Designing a minibinder for a bacterial metal-sensitive transcriptional regulator

Target sequence: MNRGATAARDGFGPGAHAAGVDPGIKAANLKHLKRIEGQVRGIAAMIEEDRYCADIIQQCAAVQESLRSVAKNLYRNHLQHCAVRSMHDPGPERDRMIEELLELSNRLTR

Starting binder sequence: NIGIEILIEAMDIVFDAQRPIRKRRFRRFLDDEDDDDDDEADAIDRAIEDELMRSFQSALIIVLRA

Predicted starting complex, target first:
Amino acid sequence: MNRGATAARDGFGPGAHAAGVDPGIKAANLKHLKRIEGQVRGIAAMIEEDRYCADIIQQCAAVQESLRSVAKNLYRNHLQHCAVRSMHDPGPERDRMIEELLELSNRLTR
Amino acid sequence: NIGIEILIEAMDIVFDAQRPIRKRRFRRFLDDEDDDDDDEADAIDRAIEDELMRSFQSALIIVLRA
């Protein structure tokens, strides 16, 4: 029986699709990204207007901070999901979830 | 779950500790300033952030394996 290759394992690792994504959290993250799209379009307009380079770079930094906020929220939600799951599914999958969360935390500091 | 709440709180503390480091670094980049006080503040802030991150990661392992 191939039940060992469940959607939960497919939800971890590069190229995977998340299983059991909360539609409300997804909608909130997409709304936040929509606002960031507007910020990027604003930067493009500043460039077309030949605005001062330092002012444009400062707006780029603001977008970077906004993207970090999105990534933090995604990590927080993933951490909550993994924590709930590890309470119900001890074993090798739990260790893989822990290793992934550790790796992601290191990447988010960069 | 109280363990999960502690993890989320610790994560938020780490992320909050990172923001001043990025802001000072970006300000220094724009202003092209060399300041010994800023270098010392950066070293202190990075040491604190590193300690907080290690604590979060240790707690993560403990809580999820409990």
């Amino acid at each position: 029986m191939n039940r060992g290759a469940t959607a939960a394992r497919d939800g971890f690792g590069p190229g995977a699709h998340a299983a059991g994504v909360d539609p409300g959290i997804k909608a909130a993250n997409l709304k936040h990204l929509k606002r960031i799209e507007g910020q990027v379009r604003g930067i493009a307009a500043m460039i077309e207007e030949d605005r001062y380079c330092a002012d444009i770079i400062q707006q780029c930094a603001a977008v970077q901070e906004s993207l970090r906020s999105v990534a933090k929220n995604l990590y927080r939600n993933h951490l909550q999901h993994c924590a709930v799951r590890s309470m119900h599914d001890p074993g090798p999958e739990r260790d893989r979830m822990i290793e992934e969360l550790l790796e992601l935390s290191n990447r988010l500091t960069r | 779950n109280i363990g999960i709440e502690i993890l989320i709180e610790a994560m938020d503390i780490v992320f909050d500790a990172q923001r001043p480091i990025r802001k000072r670094r970006f300000r220094r980049f724009l202003d092209d300033e060399d300041d010994d006080d800023d270098d010392e503040a950066d070293a202190i802030d990075r040491a604190i952030e590193d300690e907080l991150m290690r604590s979060f990661q240790s707690a993560l392992i403990i809580v999820l394996r409990a």

The site is mostly helical, and the 66-residue binder meets it with two helices. The first runs past target Glu65, Arg68, Lys72 and Arg76, and the second past target Ile98, Leu102, Ser105 and Thr109. All structures and binding effects here, however plausible, are computed rather than measured. Each design is compared with the parent sequence, meaning the best one so far. Residues belong to the binder unless labelled as the target's.

1. Q: At the binder's C-terminus, Leu64 touches target Ala83 and Ile98, Arg65 forms a salt bridge with target Asp95, and Ala66 grazes target Arg94. What do Leu64→His, Arg65→Met and Ala66→Glu do together? A: Predicted affinity is much lower, so the parent sequence stays. The binder has no reliable modelled position. A polar histidine on a nonpolar patch and the loss of a charge pair are both plausible causes.

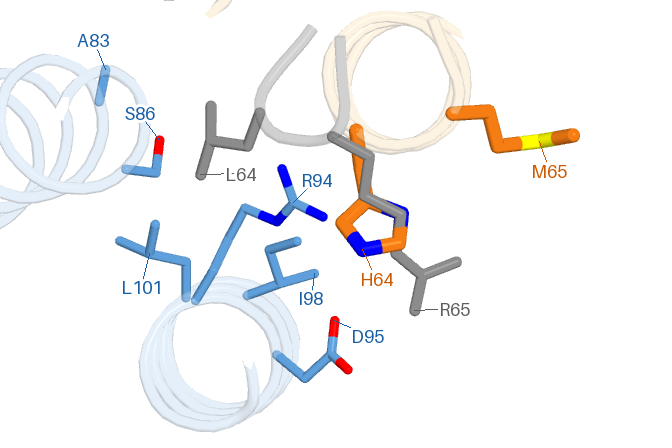
Leu64→His and Arg65→Met overlaid on the earlier pose near target Ala83, Asp95 and Ile98, with old side chains gray, new ones orange and target residues blue. Throughout, dashed lines are the polar contacts of just the one model drawn; the discussion ignores those that don't recur across predictions.

2. Q: In the second helix, Glu49 grazes target Thr109, Phe56 lies against target Tyr75 and Leu79, and Leu64 meets target Ala83 and Ile98. How does a design with Glu49→Ala, Phe56→Met and Leu64→Phe fare? A: The predicted effect is negative, and the swaps are dropped. Phe64 reaches further, adding target Leu79, Cys82, Ser86 and Leu101, but Met56 only brushes target Ser105 and Ala49 makes no lasting contact. Losing the ring at 56 may outweigh any gain at 64.

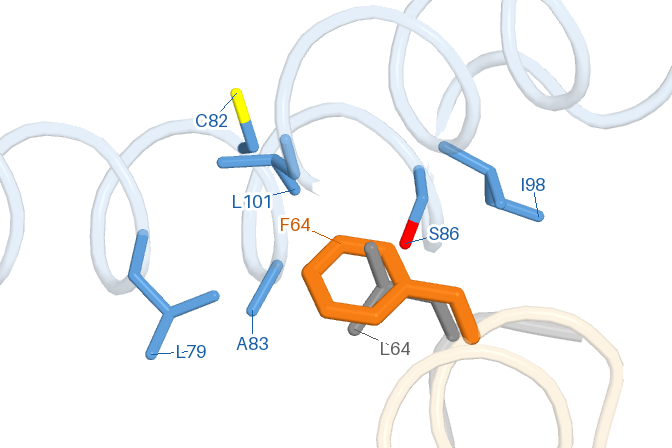
Leu64→Phe among target Leu79, Cys82, Ala83, Ile98 and Leu101.

3. Q: Met53, in the second helix, rests against target Ser105 and Thr109. What follows from Met53→Ile? A: Predicted affinity increases, and this design becomes the parent sequence. Ile53 keeps the same partners, while distant Ile4 picks up target Val84. The contacts explain little, though a stiffer, branched side chain may lose less freedom on binding than methionine.

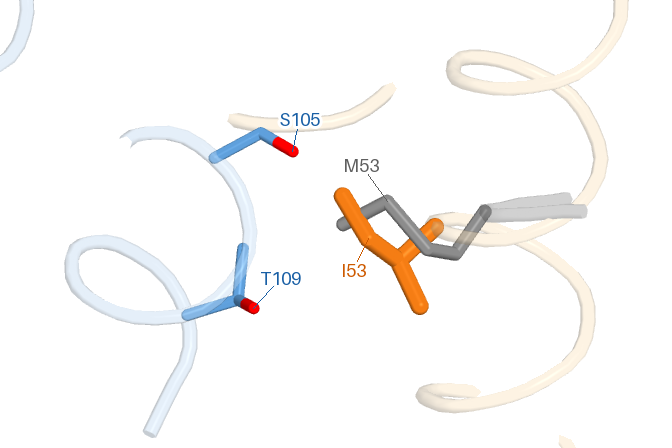
Met53→Ile beside target Ser105 and Thr109.

4. Q: The ring of Phe56 touches target Tyr75, Leu79 and Ser105. What is the effect of Phe56→Leu? A: The swap is computed to be unfavorable and is discarded. Leu56 leaves those partners and only skims target Thr109, while Ile4 and Ile8 also lose contacts. Being hydrophobic seems insufficient here: like methionine, leucine probably cannot fill the space that a broad ring does.

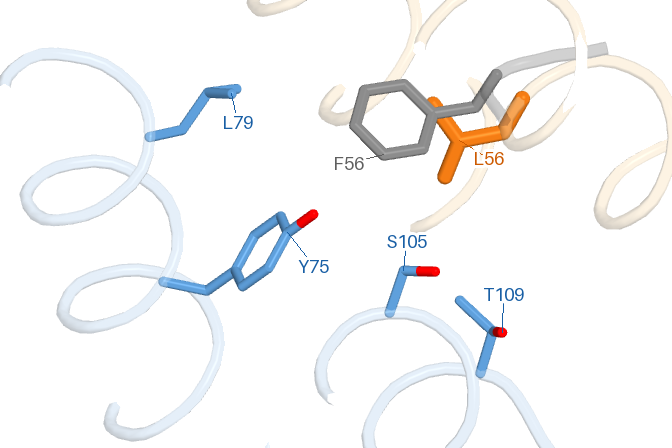
Phe56→Leu with target Tyr75, Leu79, Ser105 and Thr109.

5. Q: Late in the second helix, Ile61 sits against target Leu102. How does Ile61→Leu compare? A: It is predicted to be tolerated, with no clear gain, so Ile61 stays. Leu61 lightly touches target Ile98 and Leu102. Although a few contacts fade elsewhere, this spot seems to accept either isomer.

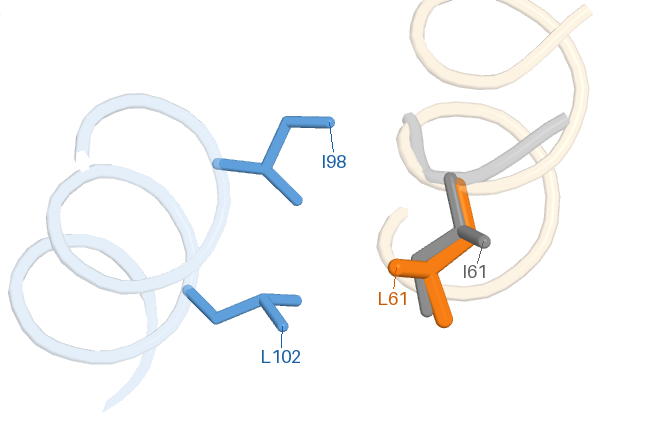
Ile61→Leu near target Ile98 and Leu102.

6. Q: Phe26, in the first helix, covers target Ile57, Gln58 and Ala61, while Leu60, in the second, meets target Leu101 and Leu102. What happens with Phe26→Leu and Leu60→Ile? A: Predicted affinity is higher, and both swaps enter the parent sequence. Leu26 keeps only target Gln58 and Ile60 only target Leu102, while Leu30 now reaches target Ile57. The smaller residue at 26 may let its helix settle differently, but the contacts do not clearly explain the gain, and neither swap can be credited alone.

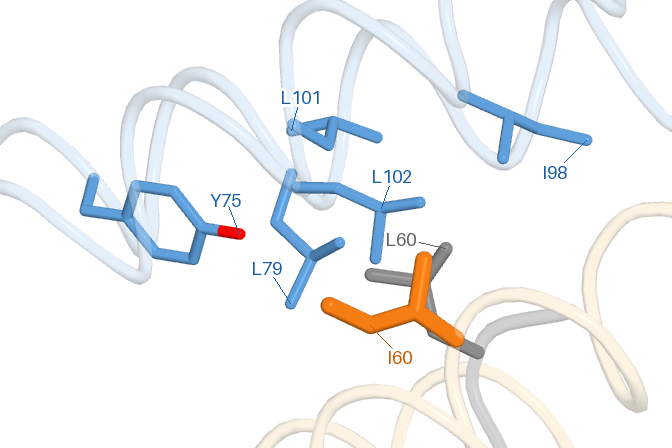
Leu60→Ile with target Tyr75, Leu79, Ile98, Leu101 and Leu102.

7. Q: Midway along the first helix, Phe15 lies against target Arg68 and Lys72, Gln18 hydrogen-bonds to target Arg68 and the backbone of target Thr109, and Arg19 grazes target Glu65. What comes of Phe15→Met, Gln18→Arg and Arg19→Gly? A: Predicted affinity decreases sharply, and none is kept. Met15 touches target Lys72 and Leu108, and Gly19 stays near target Glu65. Arg18 holds on to target Thr109 but loses the bond to target Arg68. Positive charge near that arginine may be repelled, and glycine may loosen the helix.

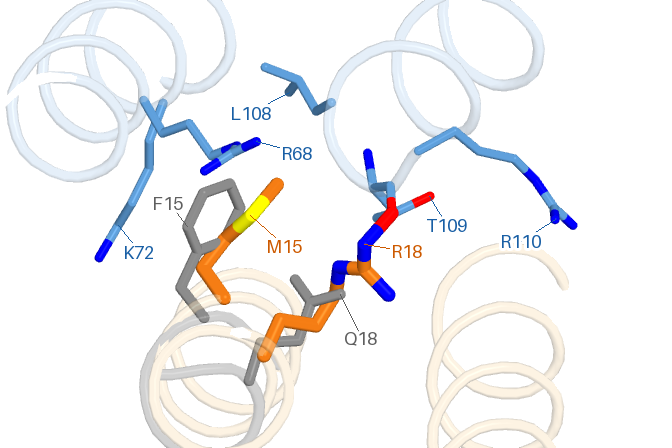
Phe15→Met and Gln18→Arg near target Arg68, Lys72, Leu108 and Thr109.

8. Q: Met11, in the first helix, contacts target Lys72, Tyr75 and Arg76; Phe56 contacts target Tyr75 and Ser105; and Ile60 contacts target Leu102. What is expected from Met11→Phe, Phe56→Pro and Ile60→Leu? A: The combination is predicted to be severely damaging and is set aside. No dependable binding arrangement emerges. Proline is the likeliest cause, since it both removes the aromatic ring and interrupts helical hydrogen bonding, although Phe11 could also crowd the interface.

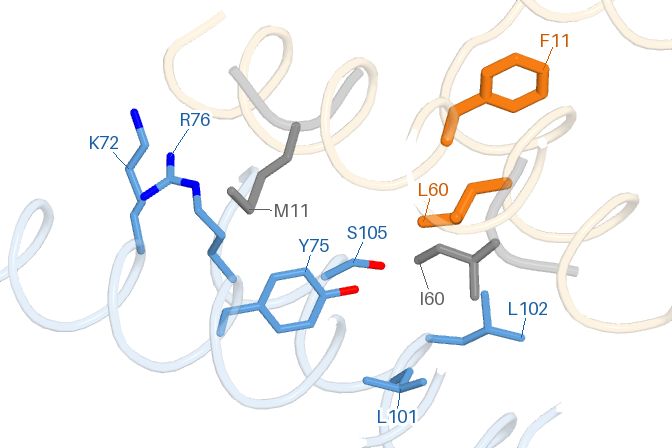
Ile60→Leu and Met11→Phe with target Lys72, Tyr75, Arg76, Leu101 and Leu102.

9. Q: Ile53 touches target Thr109 and Arg110. One turn along, Gln57 leans on target Leu102 and hydrogen-bonds to target Ser105 and Asn106. How do Ile53→Tyr and Gln57→Lys change things? A: Predicted affinity is lower, leaving the parent sequence unchanged. Tyr53 shifts to target Asn106, and Lys57 keeps target Leu102 but loses the hydrogen bonds. Tyrosine may be too bulky for isoleucine's place, and lysine cannot both donate and accept hydrogen bonds as an amide does.

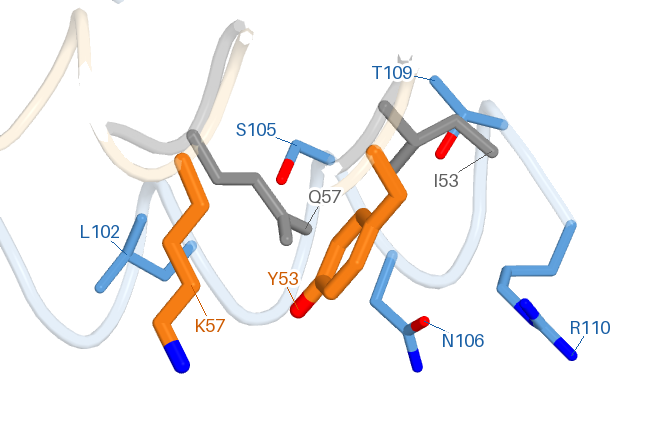
Ile53→Tyr and Gln57→Lys near target Leu102, Ser105, Asn106, Thr109 and Arg110.

10. Q: In the first helix, Ile8 rests on target Arg76 and Gln80, and Phe15 on target Arg68 and Lys72. What do Ile8→Thr and Phe15→His do? A: The predicted effect is strongly negative, so both are dropped. The binder's placement becomes uncertain. These target side chains have polar tips but long carbon stems, which probably favor nonpolar neighbors over threonine or histidine.

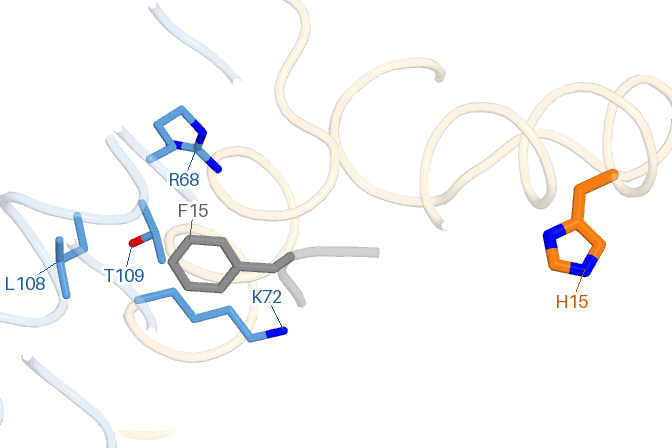
Phe15→His overlaid on the earlier pose, with target Arg68, Lys72 and Leu108.

11. Q: Arg22, in the first helix, forms a salt bridge with target Glu65 while lying against the like-charged target Arg68. Ile53 meets target Thr109 and Arg110. How does a design with Arg22→Asp and Ile53→Thr perform? A: Predicted affinity decreases greatly, and the design is not kept. Asp22 has no stable partner, and Gln18 loses its bond to target Arg68. Thr53 gains a hydrogen bond to target Thr109 but leaves target Arg110. Reversing the charge that faces target Glu65 probably costs more than the new bond returns.

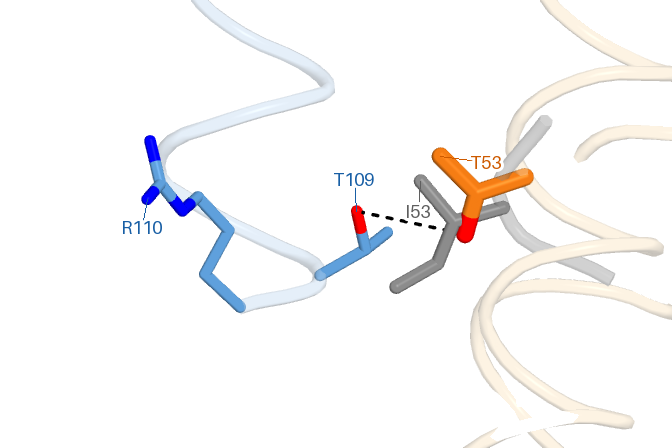
Ile53→Thr beside target Thr109 and Arg110.

12. Q: Ile8 touches target Arg76 and Gln80, Asp12 forms salt bridges with target Lys72 and Arg76, and Phe56 touches target Tyr75 and Ser105. What results from Ile8→Val, Asp12→Tyr and Phe56→Arg? A: The set is computed to be highly unfavorable, and the parent sequence stands. The complex cannot be modelled with confidence. Removing the acid from a basic patch and putting a charge in place of the ring at 56 could each be responsible.

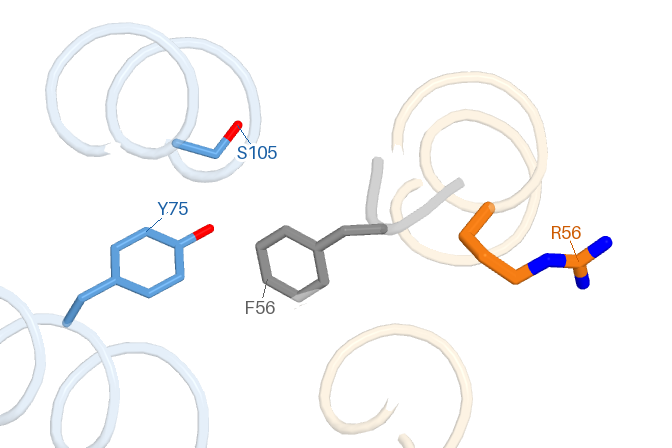
Phe56→Arg overlaid on the earlier pose, with target Tyr75 and Ser105.

13. Q: Glu49 skims target Thr109. Arg65 pairs with target Asp95, makes a backbone hydrogen bond to target Arg94 and touches target Ile98. What is the outcome of Glu49→Asp and Arg65→Tyr? A: Predicted affinity is lower, and neither carries forward. Asp49 remains peripheral. Tyr65 lies against target Arg94, Asp95 and Ile98, trading the salt bridge for a hydrogen bond to target Asp95. That exchange may be a poor one, and Gln18, Leu26 and Ile53 also lose contacts.

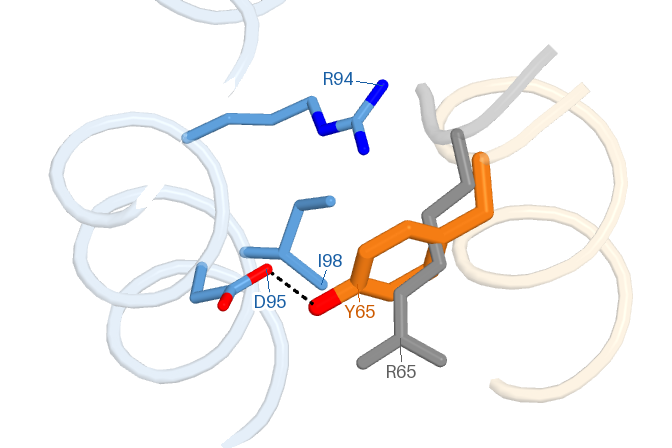
Arg65→Tyr with target Arg94, Asp95 and Ile98.

14. Q: Met11 contacts target Lys72, Tyr75 and Arg76; Phe15 contacts target Arg68 and Lys72; and Leu64 contacts target Ala83 and Ile98. What do Met11→Leu, Phe15→Met and Leu64→Phe do together? A: They are predicted to be advantageous, and all join the parent sequence. Leu11 and Met15 both reach target Leu108. Phe64 settles against target Cys82, Ile98 and Leu101 and makes a backbone hydrogen bond to target Arg94. Fuller hydrophobic contact is a likely reason, though no swap is isolated. Met15 and Phe64 each appeared in an earlier setback, which suggests that their companion swaps were the problem there.

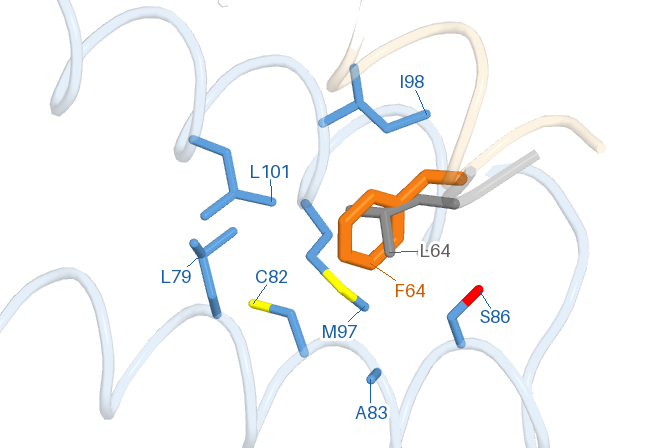
Leu64→Phe among target Cys82, Ala83, Met97, Ile98 and Leu101.

15. Q: Neither Ile2 nor Arg27, toward opposite ends of the first helix, has a lasting contact with the target. What follows from Ile2→Pro and Arg27→Gln? A: Predicted affinity is about the same, and the parent sequence is retained. Pro2 stays clear of the target, at a helix start where proline usually does little harm. Gln27 gains a hydrogen bond to target Gln58, perhaps offset by the one Gln18 loses to target Arg68.

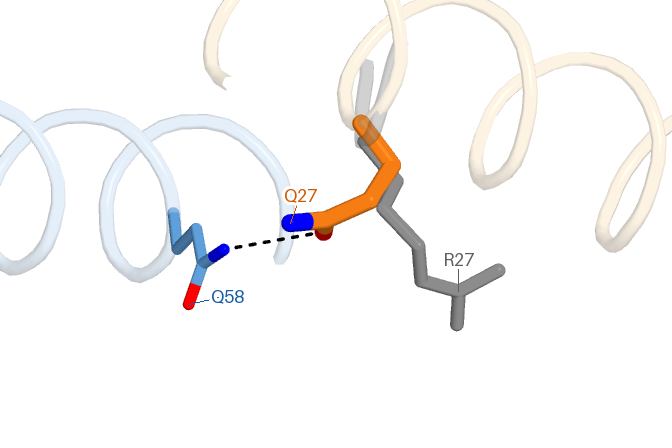
Arg27→Gln beside target Gln58.

16. Q: Arg27 still has no regular partner on the target. What does Arg27→Gln do alone? A: The predicted effect is neutral, so Arg27 remains. This time Gln27 merely brushes target Gln58, suggesting that the earlier hydrogen bond is a fleeting contact at the edge of the site.

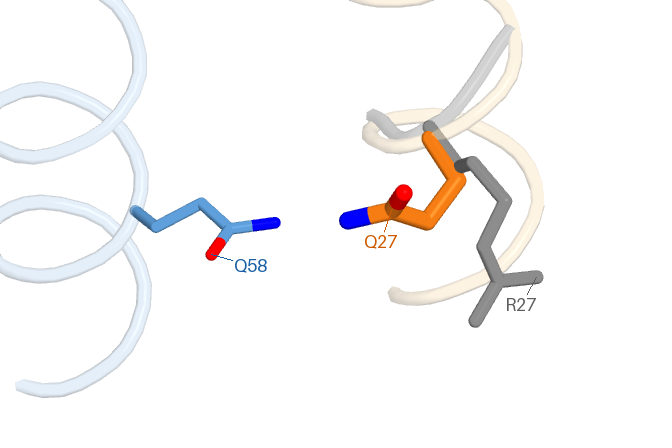
Arg27→Gln near target Gln58.

17. Q: Met15 touches target Arg68, Lys72 and Leu108; Arg19 grazes target Glu65; and Gln57 hydrogen-bonds to target Ser105 and Asn106. How do Met15→Trp, Arg19→Pro and Gln57→Thr fare? A: Predicted affinity is far lower, and the swaps are discarded. No trustworthy placement is found. Proline may break the first helix, tryptophan may be too large, and threonine may be too short to reach glutamine's partners; their effects cannot be separated.

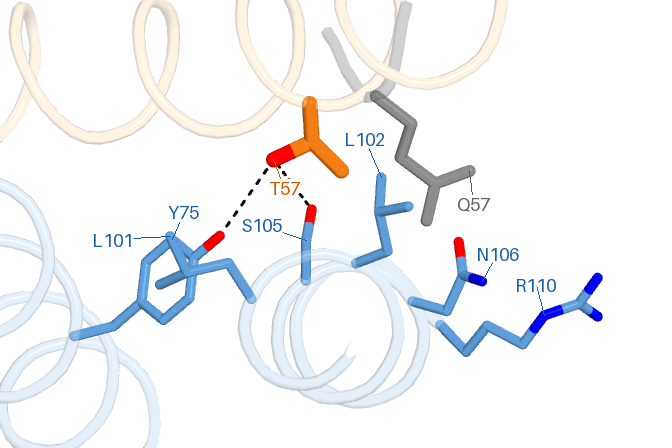
Gln57→Thr with target Leu102, Ser105 and Asn106.

The best overall is design 14, which carries Met11→Leu, Phe15→Met, Phe26→Leu, Met53→Ile, Leu60→Ile and Leu64→Phe. Its predicted affinity is much higher than that of the starting binder, and its interface is modelled with confidence.

Final binder sequence: NIGIEILIEALDIVMDAQRPIRKRRLRRFLDDEDDDDDDEADAIDRAIEDELIRSFQSAIIIVFRA

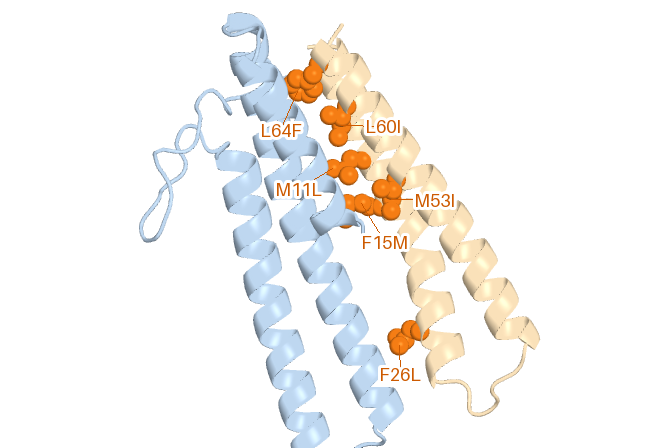
The whole final complex, with the target pale blue, the binder pale orange and side chains that differ from the start as orange spheres.

For this target, the predictions favor two unbroken helices with hydrophobic faces. On the first, aliphatic residues at 4, 7, 8, 11 and 15 cover the target from Arg68 to Ala83, along with target Leu108, and leucines at 26 and 30 meet the patch around target Gln58. On the second, the predictions favor isoleucine at 53 against target Thr109 and phenylalanine at 56 against target Tyr75. Ile60, Ile61 and Phe64 cover target Ile98, Leu101 and Leu102. Of these preferences, only those at 53 and 56 are shown by single swaps.

The favored designs also keep matched polar partners: Asp12 with target Lys72, Arg22 with target Glu65, Gln18 with target Arg68 and Thr109, and Gln57 with target Ser105 and Asn106. Positions 2 and 27 tolerate the swaps tried, as does 61. The predictions argue against losing the ring at 56 and, on the evidence of combined swaps, against proline or glycine in mid-helix, polar residues at 8, 15 or 64, and removing the charge at 12, 22 or 65.